# Substitutions in a minibinder against an Aspergillus Kre9/Knh1-like protein

The target was the yeast cell wall synthesis Kre9/Knh1-like N-terminal domain-containing protein from Aspergillus.

Target sequence: MRFTLACLAALASSAAAYMVNAPMTGDQVPIQAGTIITWSAVDTDQPTFDLWLVNMRHFEPYARQIGQGINRDAQTYRVQGVSGVPPNTGYQFNFVRHGADANEAKERPLAQSGDFTVYGEGTV

Starting binder sequence: NVEDDPNWPSLKERAKEAMREARESGSPGAILELRRKLQDVMLEATPAQREVLRKMYEEFIEEYRAAQ

The predicted pose of the binder on its target:
């Protein structure tokens, strides 16, 4: 049922939309070793999406597609083996329409995770 | 070093104007346009000035996101 945690916000949630539940703002994410993304969605959301790692908090832009064609209904996805991500605050996972380019991925995501920190490689 | 360079008042004002424009616009592309304008300012800036501009941008983004 699509009325889990969103039931308390029913008046504000009349439009169906993806909601990224994890990572949450302030999380420390071991993106190379692996992390789990979780979300909720409704039947009217696009059935697949592409996954981008973005950071627009700091001036040097970061946007990288890390997955594509992810199934809406799976509600969970494991990200692992993503190397070369500079340790920093301000990262988000953006869900975007399949086939979006980097500008659309940064400007018009379907949903975003909380604002998380990526820390250095080699640590779990 | 930052304030000793005679170009800093101009660069600082250009950065502030771009931020003001983004705040007043509120459009979906406002931050992308802000970043484009700041890249032009960065090209004229010394490394020390660029660090100040980066901090100005980060503070602006924090305020901008809080207002959303």

All structures and effects on binding described here were computed, and none was tested experimentally.

## 1. R35E

Arg35, in binder helix 2, lay against target Met56 and Phe59 and hydrogen-bonded to the Phe59 backbone. The substitution R35E was made, and the predicted outcome was a decline in binding relative to the parent sequence, meaning the best design so far. The variant could not be placed reliably on the target. Glutamate cannot donate arginine's hydrogen bond, and its charge may have been unwelcome near target Glu60.

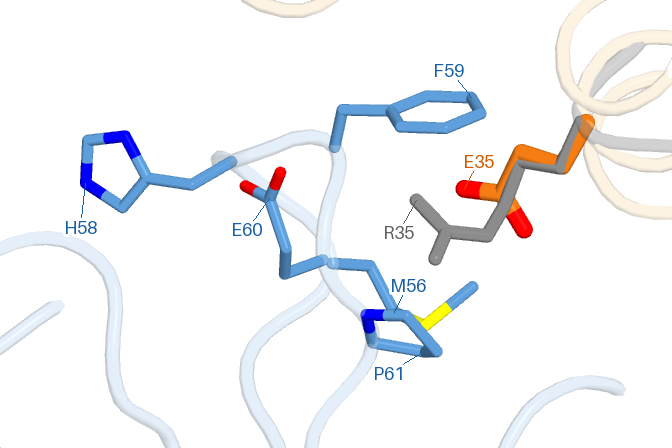
R35E overlaid on the parent pose near target Met56, Phe59 and Glu60, with the old side chain gray, the new one orange and target residues blue. Only one of the repeated predictions is pictured each time, with dashes for its possible hydrogen bonds; the description keeps to bonds found in a majority of the models.

## 2. I61L

Ile61, in binder helix 3, rested against target Arg57. In predicted binding, the I61L variant was impaired. Its position on the target was uncertain, but since both side chains are hydrophobic and equal in size, the branching of isoleucine may have mattered.

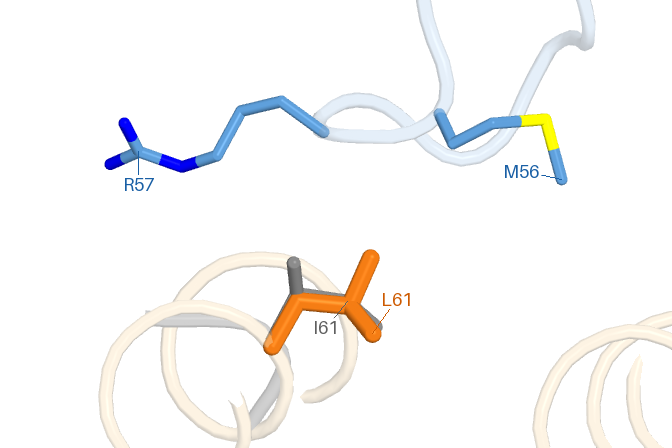
I61L overlaid on the parent pose, with target Met56 and Arg57.

## 3. R35E + Y57L + I61L

This trial joined both earlier substitutions to one at binder Tyr57, a helix 3 residue that hydrogen-bonded to the target's Met56 backbone and touched its Arg57, His58 and Phe59. Modeled binding after R35E + Y57L + I61L was worse than that of the parent sequence. No dependable complex emerged. Two of the substitutions had been unfavorable alone, so the effect of Y57L could not be separated.

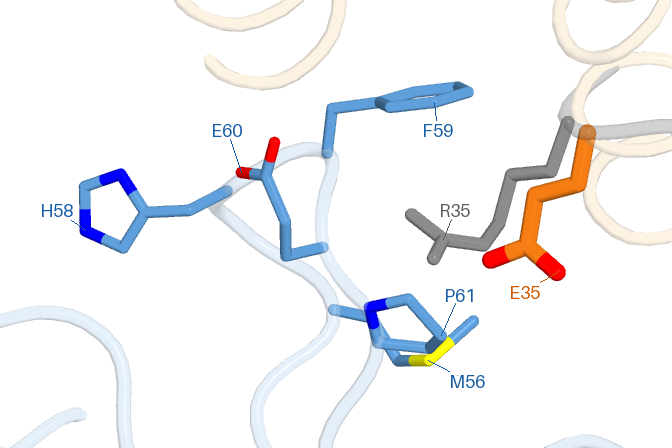
R35E from the triple variant, overlaid near target Met56, Phe59 and Glu60.

## 4. Q39G

Gln39, in binder helix 2, contacted target Phe59. Carrying Q39G, the binder was predicted to bind less well than the parent sequence. The new contacts were unresolved. Glycine removes the side chain and tends to destabilize helices, and either effect could have contributed.

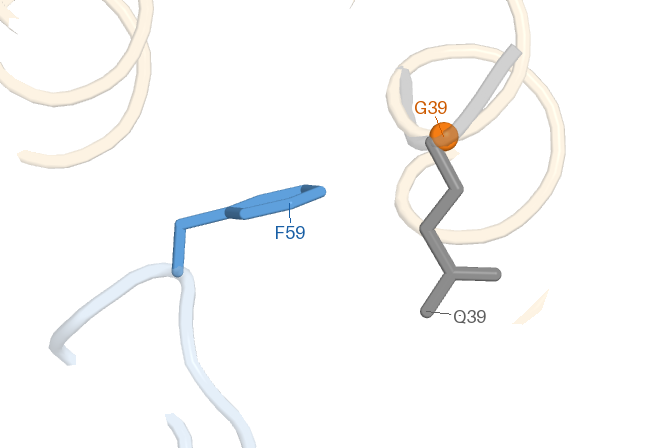
Q39G overlaid on the parent pose beside target Phe59.

## 5. L32F + R35Y + E58L

In binder helix 2, Leu32 touched target Glu107, and Arg35 met target Met56 and Phe59. Glu58 in helix 3 lay against target His58 and hydrogen-bonded to it. By prediction, L32F + R35Y + E58L left the binder holding the target less tightly. The model gave no clear binding mode. Lost hydrogen bonds or added aromatic bulk were possible causes, but no substitution could be singled out.

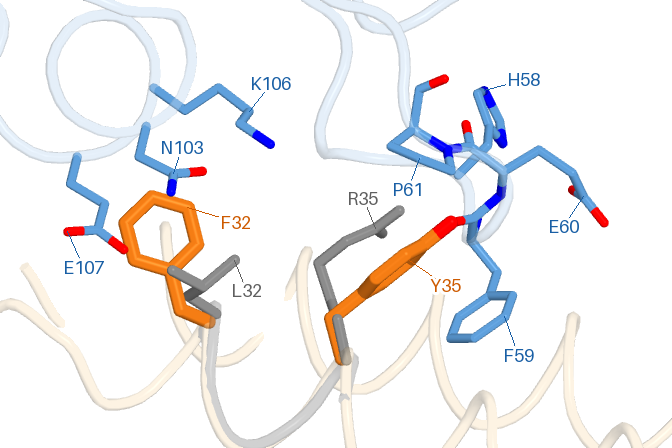
R35Y and L32F overlaid near target Phe59, Pro61, Asn103 and Glu107.

## 6. L38V + Y57R + E62R

Binder Leu38, in helix 2, contacted target Phe59. In helix 3, Tyr57 lined the target loop from Met56 to Phe59, and Glu62 only grazed target Arg57. L38V + Y57R + E62R appeared detrimental to computed binding. No trustworthy arrangement was found, although two new positive charges near target Arg57 and reduced packing around Phe59 could both have been costly.

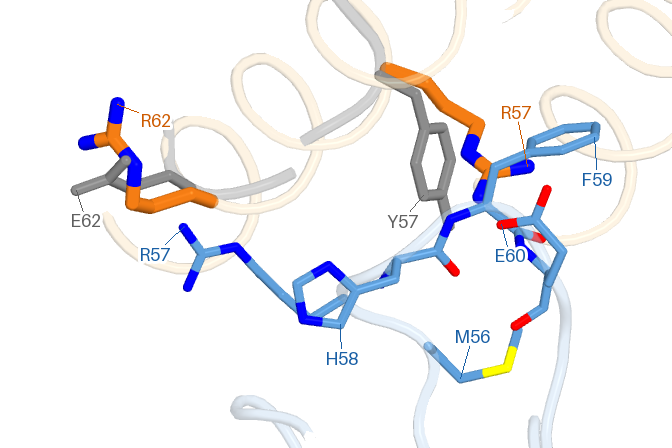
Y57R and E62R overlaid beside target Met56 through Glu60.

## 7. L38F + Q39R + Y57L

Binder Leu38, Gln39 and Tyr57 all touched target Phe59. They were changed together as L38F + Q39R + Y57L, and the predicted result was weaker binding. The bound geometry remained uncertain. Reshaping several neighbors of one aromatic ring may have spoiled its fit, though the trial said little about any one substitution.

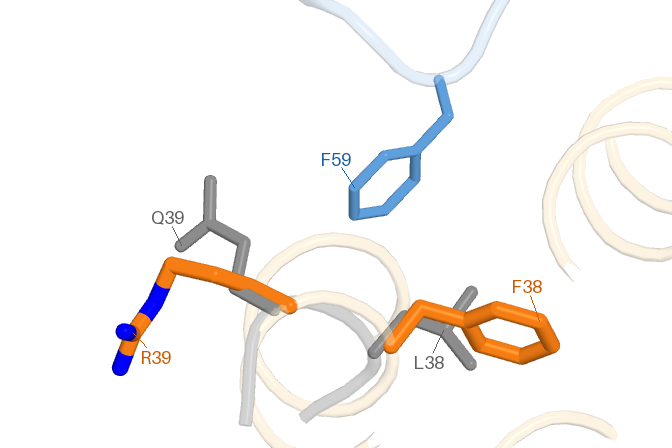
Q39R and L38F overlaid on the parent pose around target Phe59.

## 8. M42E

Met42, in binder helix 2, also bordered target Phe59. The M42E variant was impaired in modeled binding. It had no well-defined placement, but a carboxylate is costly to shield from water and was probably a poor replacement for nonpolar methionine beside a phenyl ring.

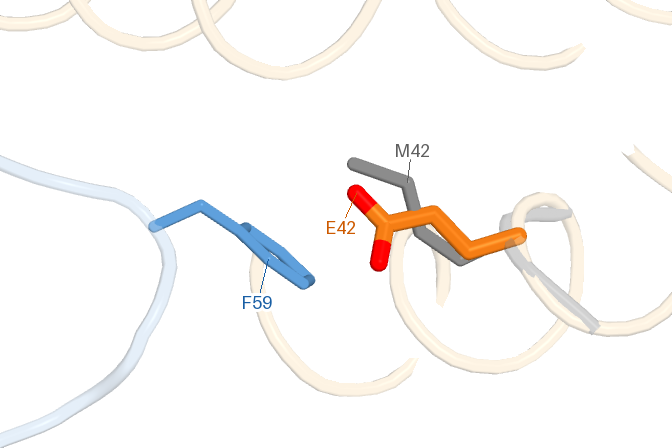
M42E overlaid on the parent pose next to target Phe59.

## 9. L32Q

Binder Leu32 leaned against Glu107 in a target helix. Predicted binding after L32Q was about on par with that of the parent sequence, and the substitution was not carried forward. The contacts of glutamine could not be assigned with confidence. The result suggested that this position did not strictly require a hydrophobic side chain.

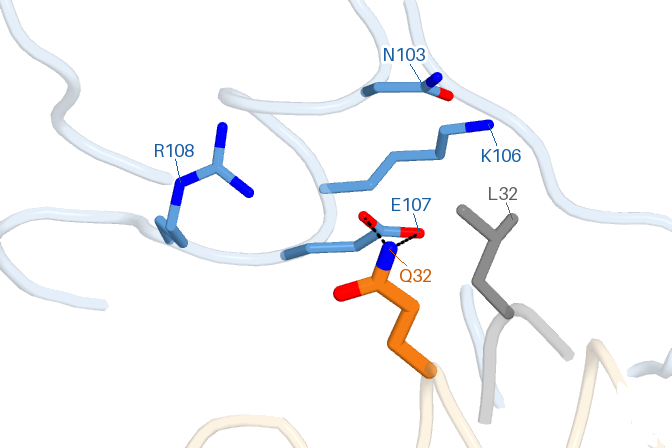
L32Q with target Asn103, Lys106, Glu107 and Arg108.

## 10. L38H

Binder Leu38 presented a nonpolar surface to target Phe59. With L38H, the binder was impaired in computed binding relative to the parent sequence. No reliable complex was obtained. The flat, more polar histidine ring probably suited the surroundings of Phe59 less well than leucine.

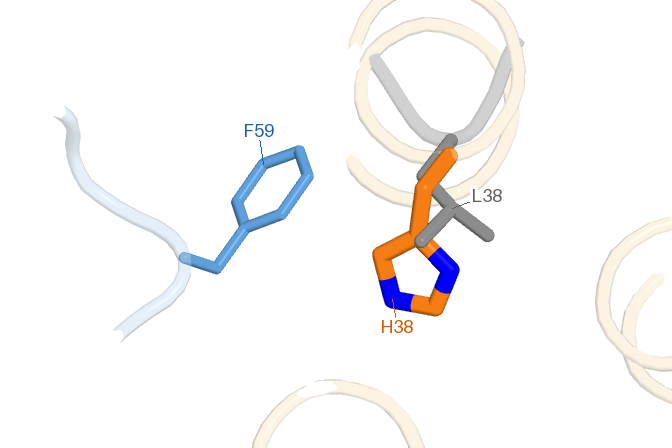
L38H overlaid on the parent pose beside target Phe59.

## 11. Y57H

Binder Tyr57 combined a hydrogen bond to the target's Met56 backbone with packing along its Arg57, His58 and Phe59. Y57H was predicted to leave the binder attached less tightly. Its contacts were undetermined. Histidine is aromatic but shorter, and may have been unable to reach the backbone while covering the same stretch of loop.

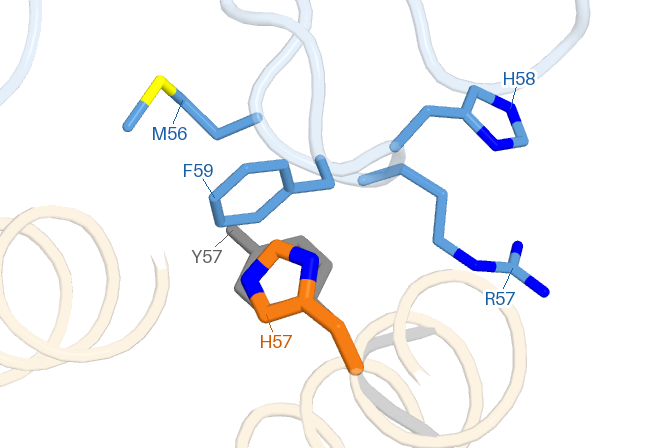
Y57H overlaid near target Met56, Arg57, His58 and Phe59.

## 12. Q39Y + M42I + Y57Q

Binder Gln39 and Met42 met target Phe59 from helix 2, while Tyr57 met it from helix 3. In the model, Q39Y + M42I + Y57Q appeared harmful to binding. The variant had no clear orientation on the target. Loss of the tyrosine was consistent with the previous trial, but the other two substitutions could also have contributed.

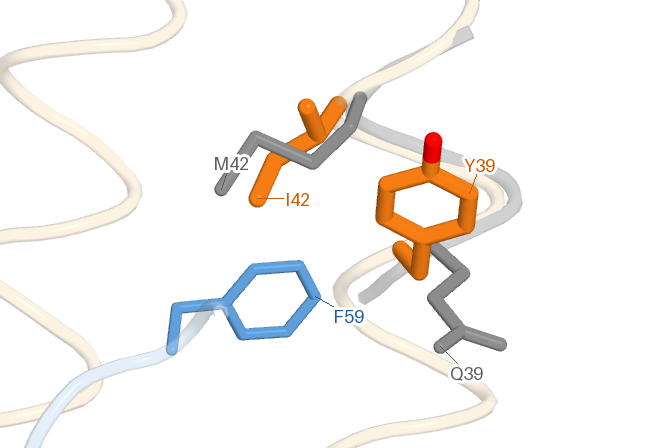
Q39Y and M42I overlaid on the parent pose around target Phe59.

## 13. Y57N

Binder Tyr57, which spanned target Met56 to Phe59, was shortened by the substitution Y57N. The computed outcome was a decline in binding, and the starting design remained the parent sequence. No contacts could be read reliably. Together with Y57H, the result suggested that hydrogen-bonding ability was insufficient without tyrosine's reach and broad ring.

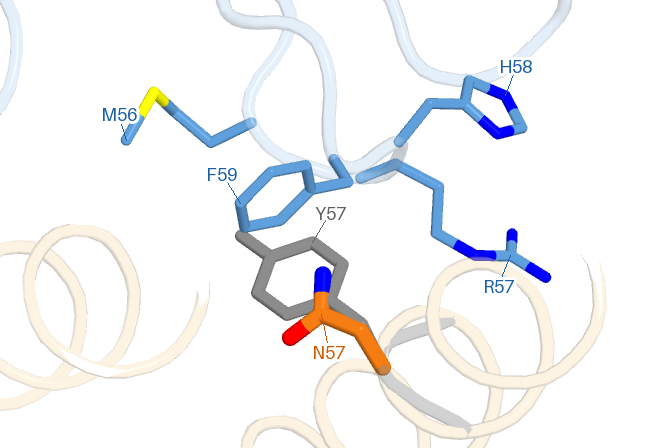
Y57N overlaid along target Met56 through Phe59.

## 14. G29S

Gly29, in the binder loop before helix 2, had no persistent contact with the target. In predicted binding, the G29S variant was greatly improved, and it became the parent sequence.

Ser29 itself only brushed target Gln112, but its neighbors gained contacts. The backbone of binder Pro28 hydrogen-bonded to target Gln92, while binder Ile31 and Leu32 reached target Met56 and Pro109, respectively. Binder Arg54 and Tyr57 lost their respective packing against target Glu60 and Arg57, and binder Arg65 lost its salt bridge to target Asp115. The serine's own contact hardly explained so large a gain. Replacing flexible glycine may have steadied the loop and positioned the start of helix 2.

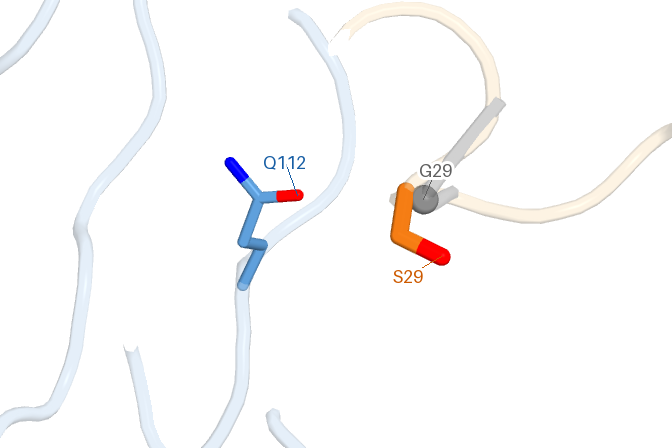
G29S near target Gln112, with the earlier binder overlaid on the variant's pose.

## 15. R35V

In the new parent sequence, Arg35 touched target Met56, Phe59 and Pro61 and still hydrogen-bonded to the Phe59 backbone. Predicted binding after R35V was worse than that of the parent sequence.

Val35 kept the contacts with Phe59 and Pro61 but lost Met56 and the hydrogen bond. The binder shifted, so that its Leu32 exchanged target Pro109 and Gln112 for Asn103, its Pro28 lost the bond to target Gln92, and its Gln39 gained a hydrogen bond to target Glu60. The new interactions apparently did not offset the losses.

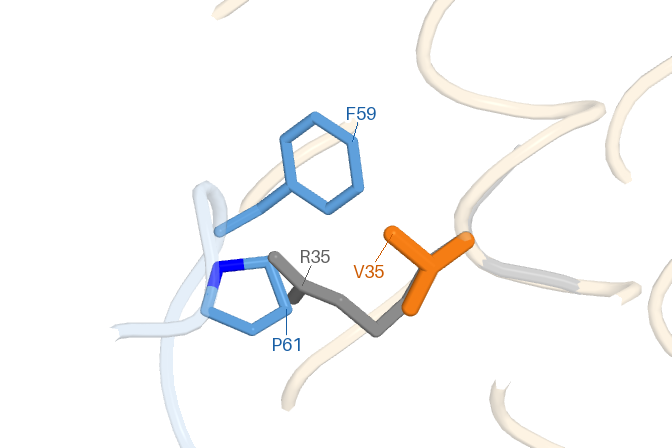
R35V with target Phe59 and Pro61, with the earlier binder overlaid on the variant's pose.

## 16. R65S

Arg65, in binder helix 3, hydrogen-bonded to target Asn55 and the Gly90 backbone and lay against Gly90, although it was close to the like charge of target Arg57. Carrying R65S, the binder fell below the parent sequence in modeled binding. Ser65 made only glancing contact with target Arg57. Losing the long side chain's interactions probably outweighed any relief from repulsion.

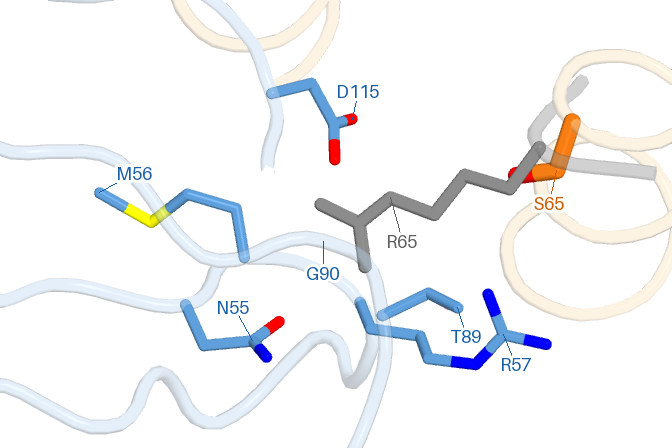
R65S with target Asn55, Arg57, Gly90 and Asp115.

## 17. P28Q + Q39M + Y57R

The binder's Pro28 backbone hydrogen-bonded to target Gln92, and its Gln39 touched target Phe59 and bonded to Glu107. Its Tyr57 engaged target Met56, His58 and Phe59. P28Q + Q39M + Y57R was predicted to leave the binder holding the target far less tightly. No credible bound structure resulted. Replacing the tyrosine was a plausible cause, but a looser loop or the loss of glutamine's hydrogen bond could have shared responsibility.

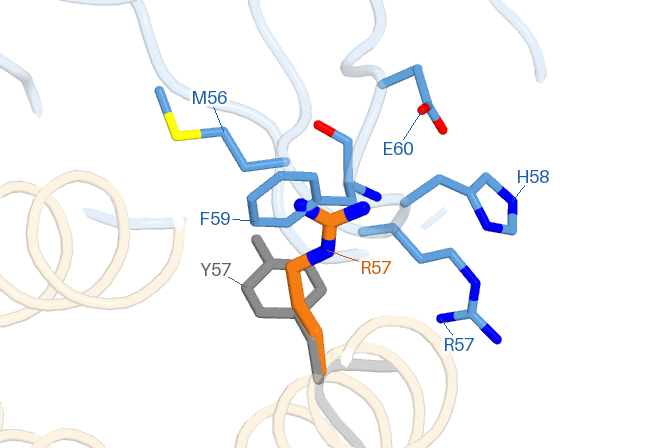
Y57R from the triple variant, overlaid beside target Met56 through Glu60.

## 18. R35I

Binder Arg35 contacted target Met56, Phe59 and Pro61 and donated a hydrogen bond to the Phe59 backbone. R35I appeared strongly detrimental to predicted binding. The variant could not be positioned with confidence. Like valine, isoleucine cannot supply that bond, but the available contacts did not explain why it fared so much worse.

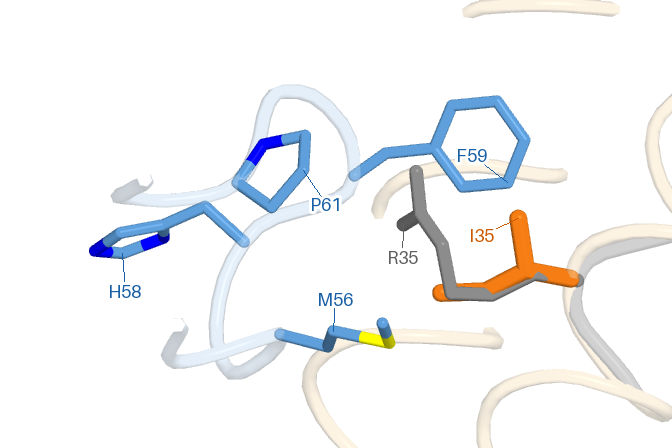
R35I overlaid near target Met56, His58, Phe59 and Pro61.

## 19. K16E + R35V + Q39R

Lys16, in binder helix 1, had no lasting target contact. Binder Arg35 engaged target Met56, Phe59 and Pro61, and binder Gln39 engaged target Phe59 and Glu107. The substitutions K16E + R35V + Q39R were made, and the predicted outcome was an improvement in binding. All three were retained.

Val35 rested against target Phe59 and Pro61, Arg39 formed a salt bridge with target Glu60, and Glu16 made no consistent contact. As the binder shifted, its Tyr57 regained target Arg57 and its Arg65 regained the salt bridge to target Asp115. Binder Leu32 again traded target Pro109 and Gln112 for Asn103, and binder Pro28 lost its bond to target Gln92.

R35V alone had been unfavorable in the same parent sequence, so the gain required at least one of its companions. Valine had already brought binder position 39 within reach of target Glu60, and arginine may have exploited that geometry with a complementary charge. Neither Q39R nor K16E was tested alone, however, and an indirect effect of K16E remained possible.

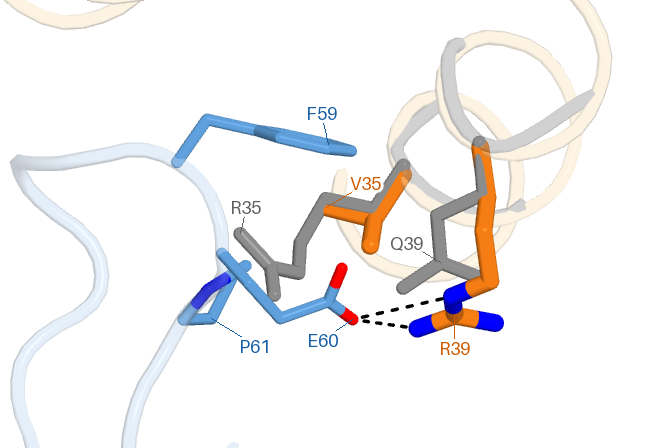
R35V and Q39R with target Phe59, Glu60 and Pro61, with the earlier binder overlaid on the variant's pose.

## Final design and target preferences

The best design carried K16E + G29S + R35V + Q39R. It was predicted to bind far better than the starting design, and its interface was modeled with confidence.

Final binder sequence: NVEDDPNWPSLKERAEEAMREARESGSPSAILELVRKLRDVMLEATPAQREVLRKMYEEFIEEYRAAQ

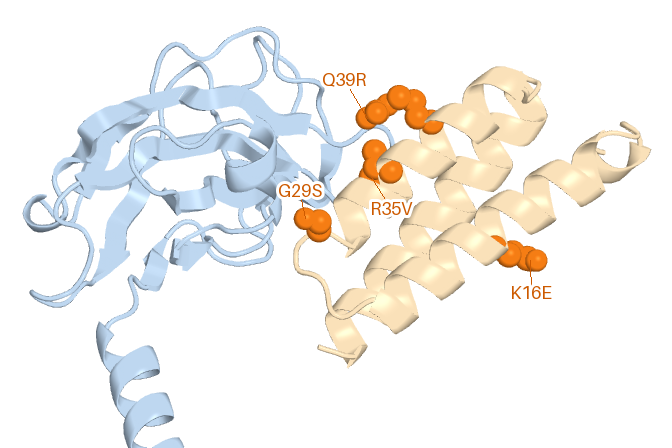
The whole final complex, with the target pale blue, the binder pale orange and side chains that differ from the start as orange spheres.

The predictions favored a binder that gripped the target loop from Met56 to Pro61 with two helices. Nonpolar binder residues Val35, Leu38 and Met42 surrounded target Phe59, while Ile31 met target Met56 and Ile61 met target Arg57. Binder Tyr57 supplied both a broad ring and a hydrogen bond to the loop backbone. Around this core, binder Arg39, Glu62 and Arg65 formed salt bridges with target Glu60, Arg57 and Asp115, respectively, and binder Glu58 hydrogen-bonded to target His58. The clearest single gain came from serine at binder position 29, probably through an effect on loop shape.

Within the binder, the predictions disfavored histidine at 38, glutamate at 35 or 42, glycine at 39, leucine at 61, serine at 65 and every variant lacking Tyr57. Position 32 tolerated glutamine in the starting design. Position 35 depended on context: arginine was preferred to every single replacement tried, especially isoleucine, and valine was favored only alongside Arg39 and Glu16.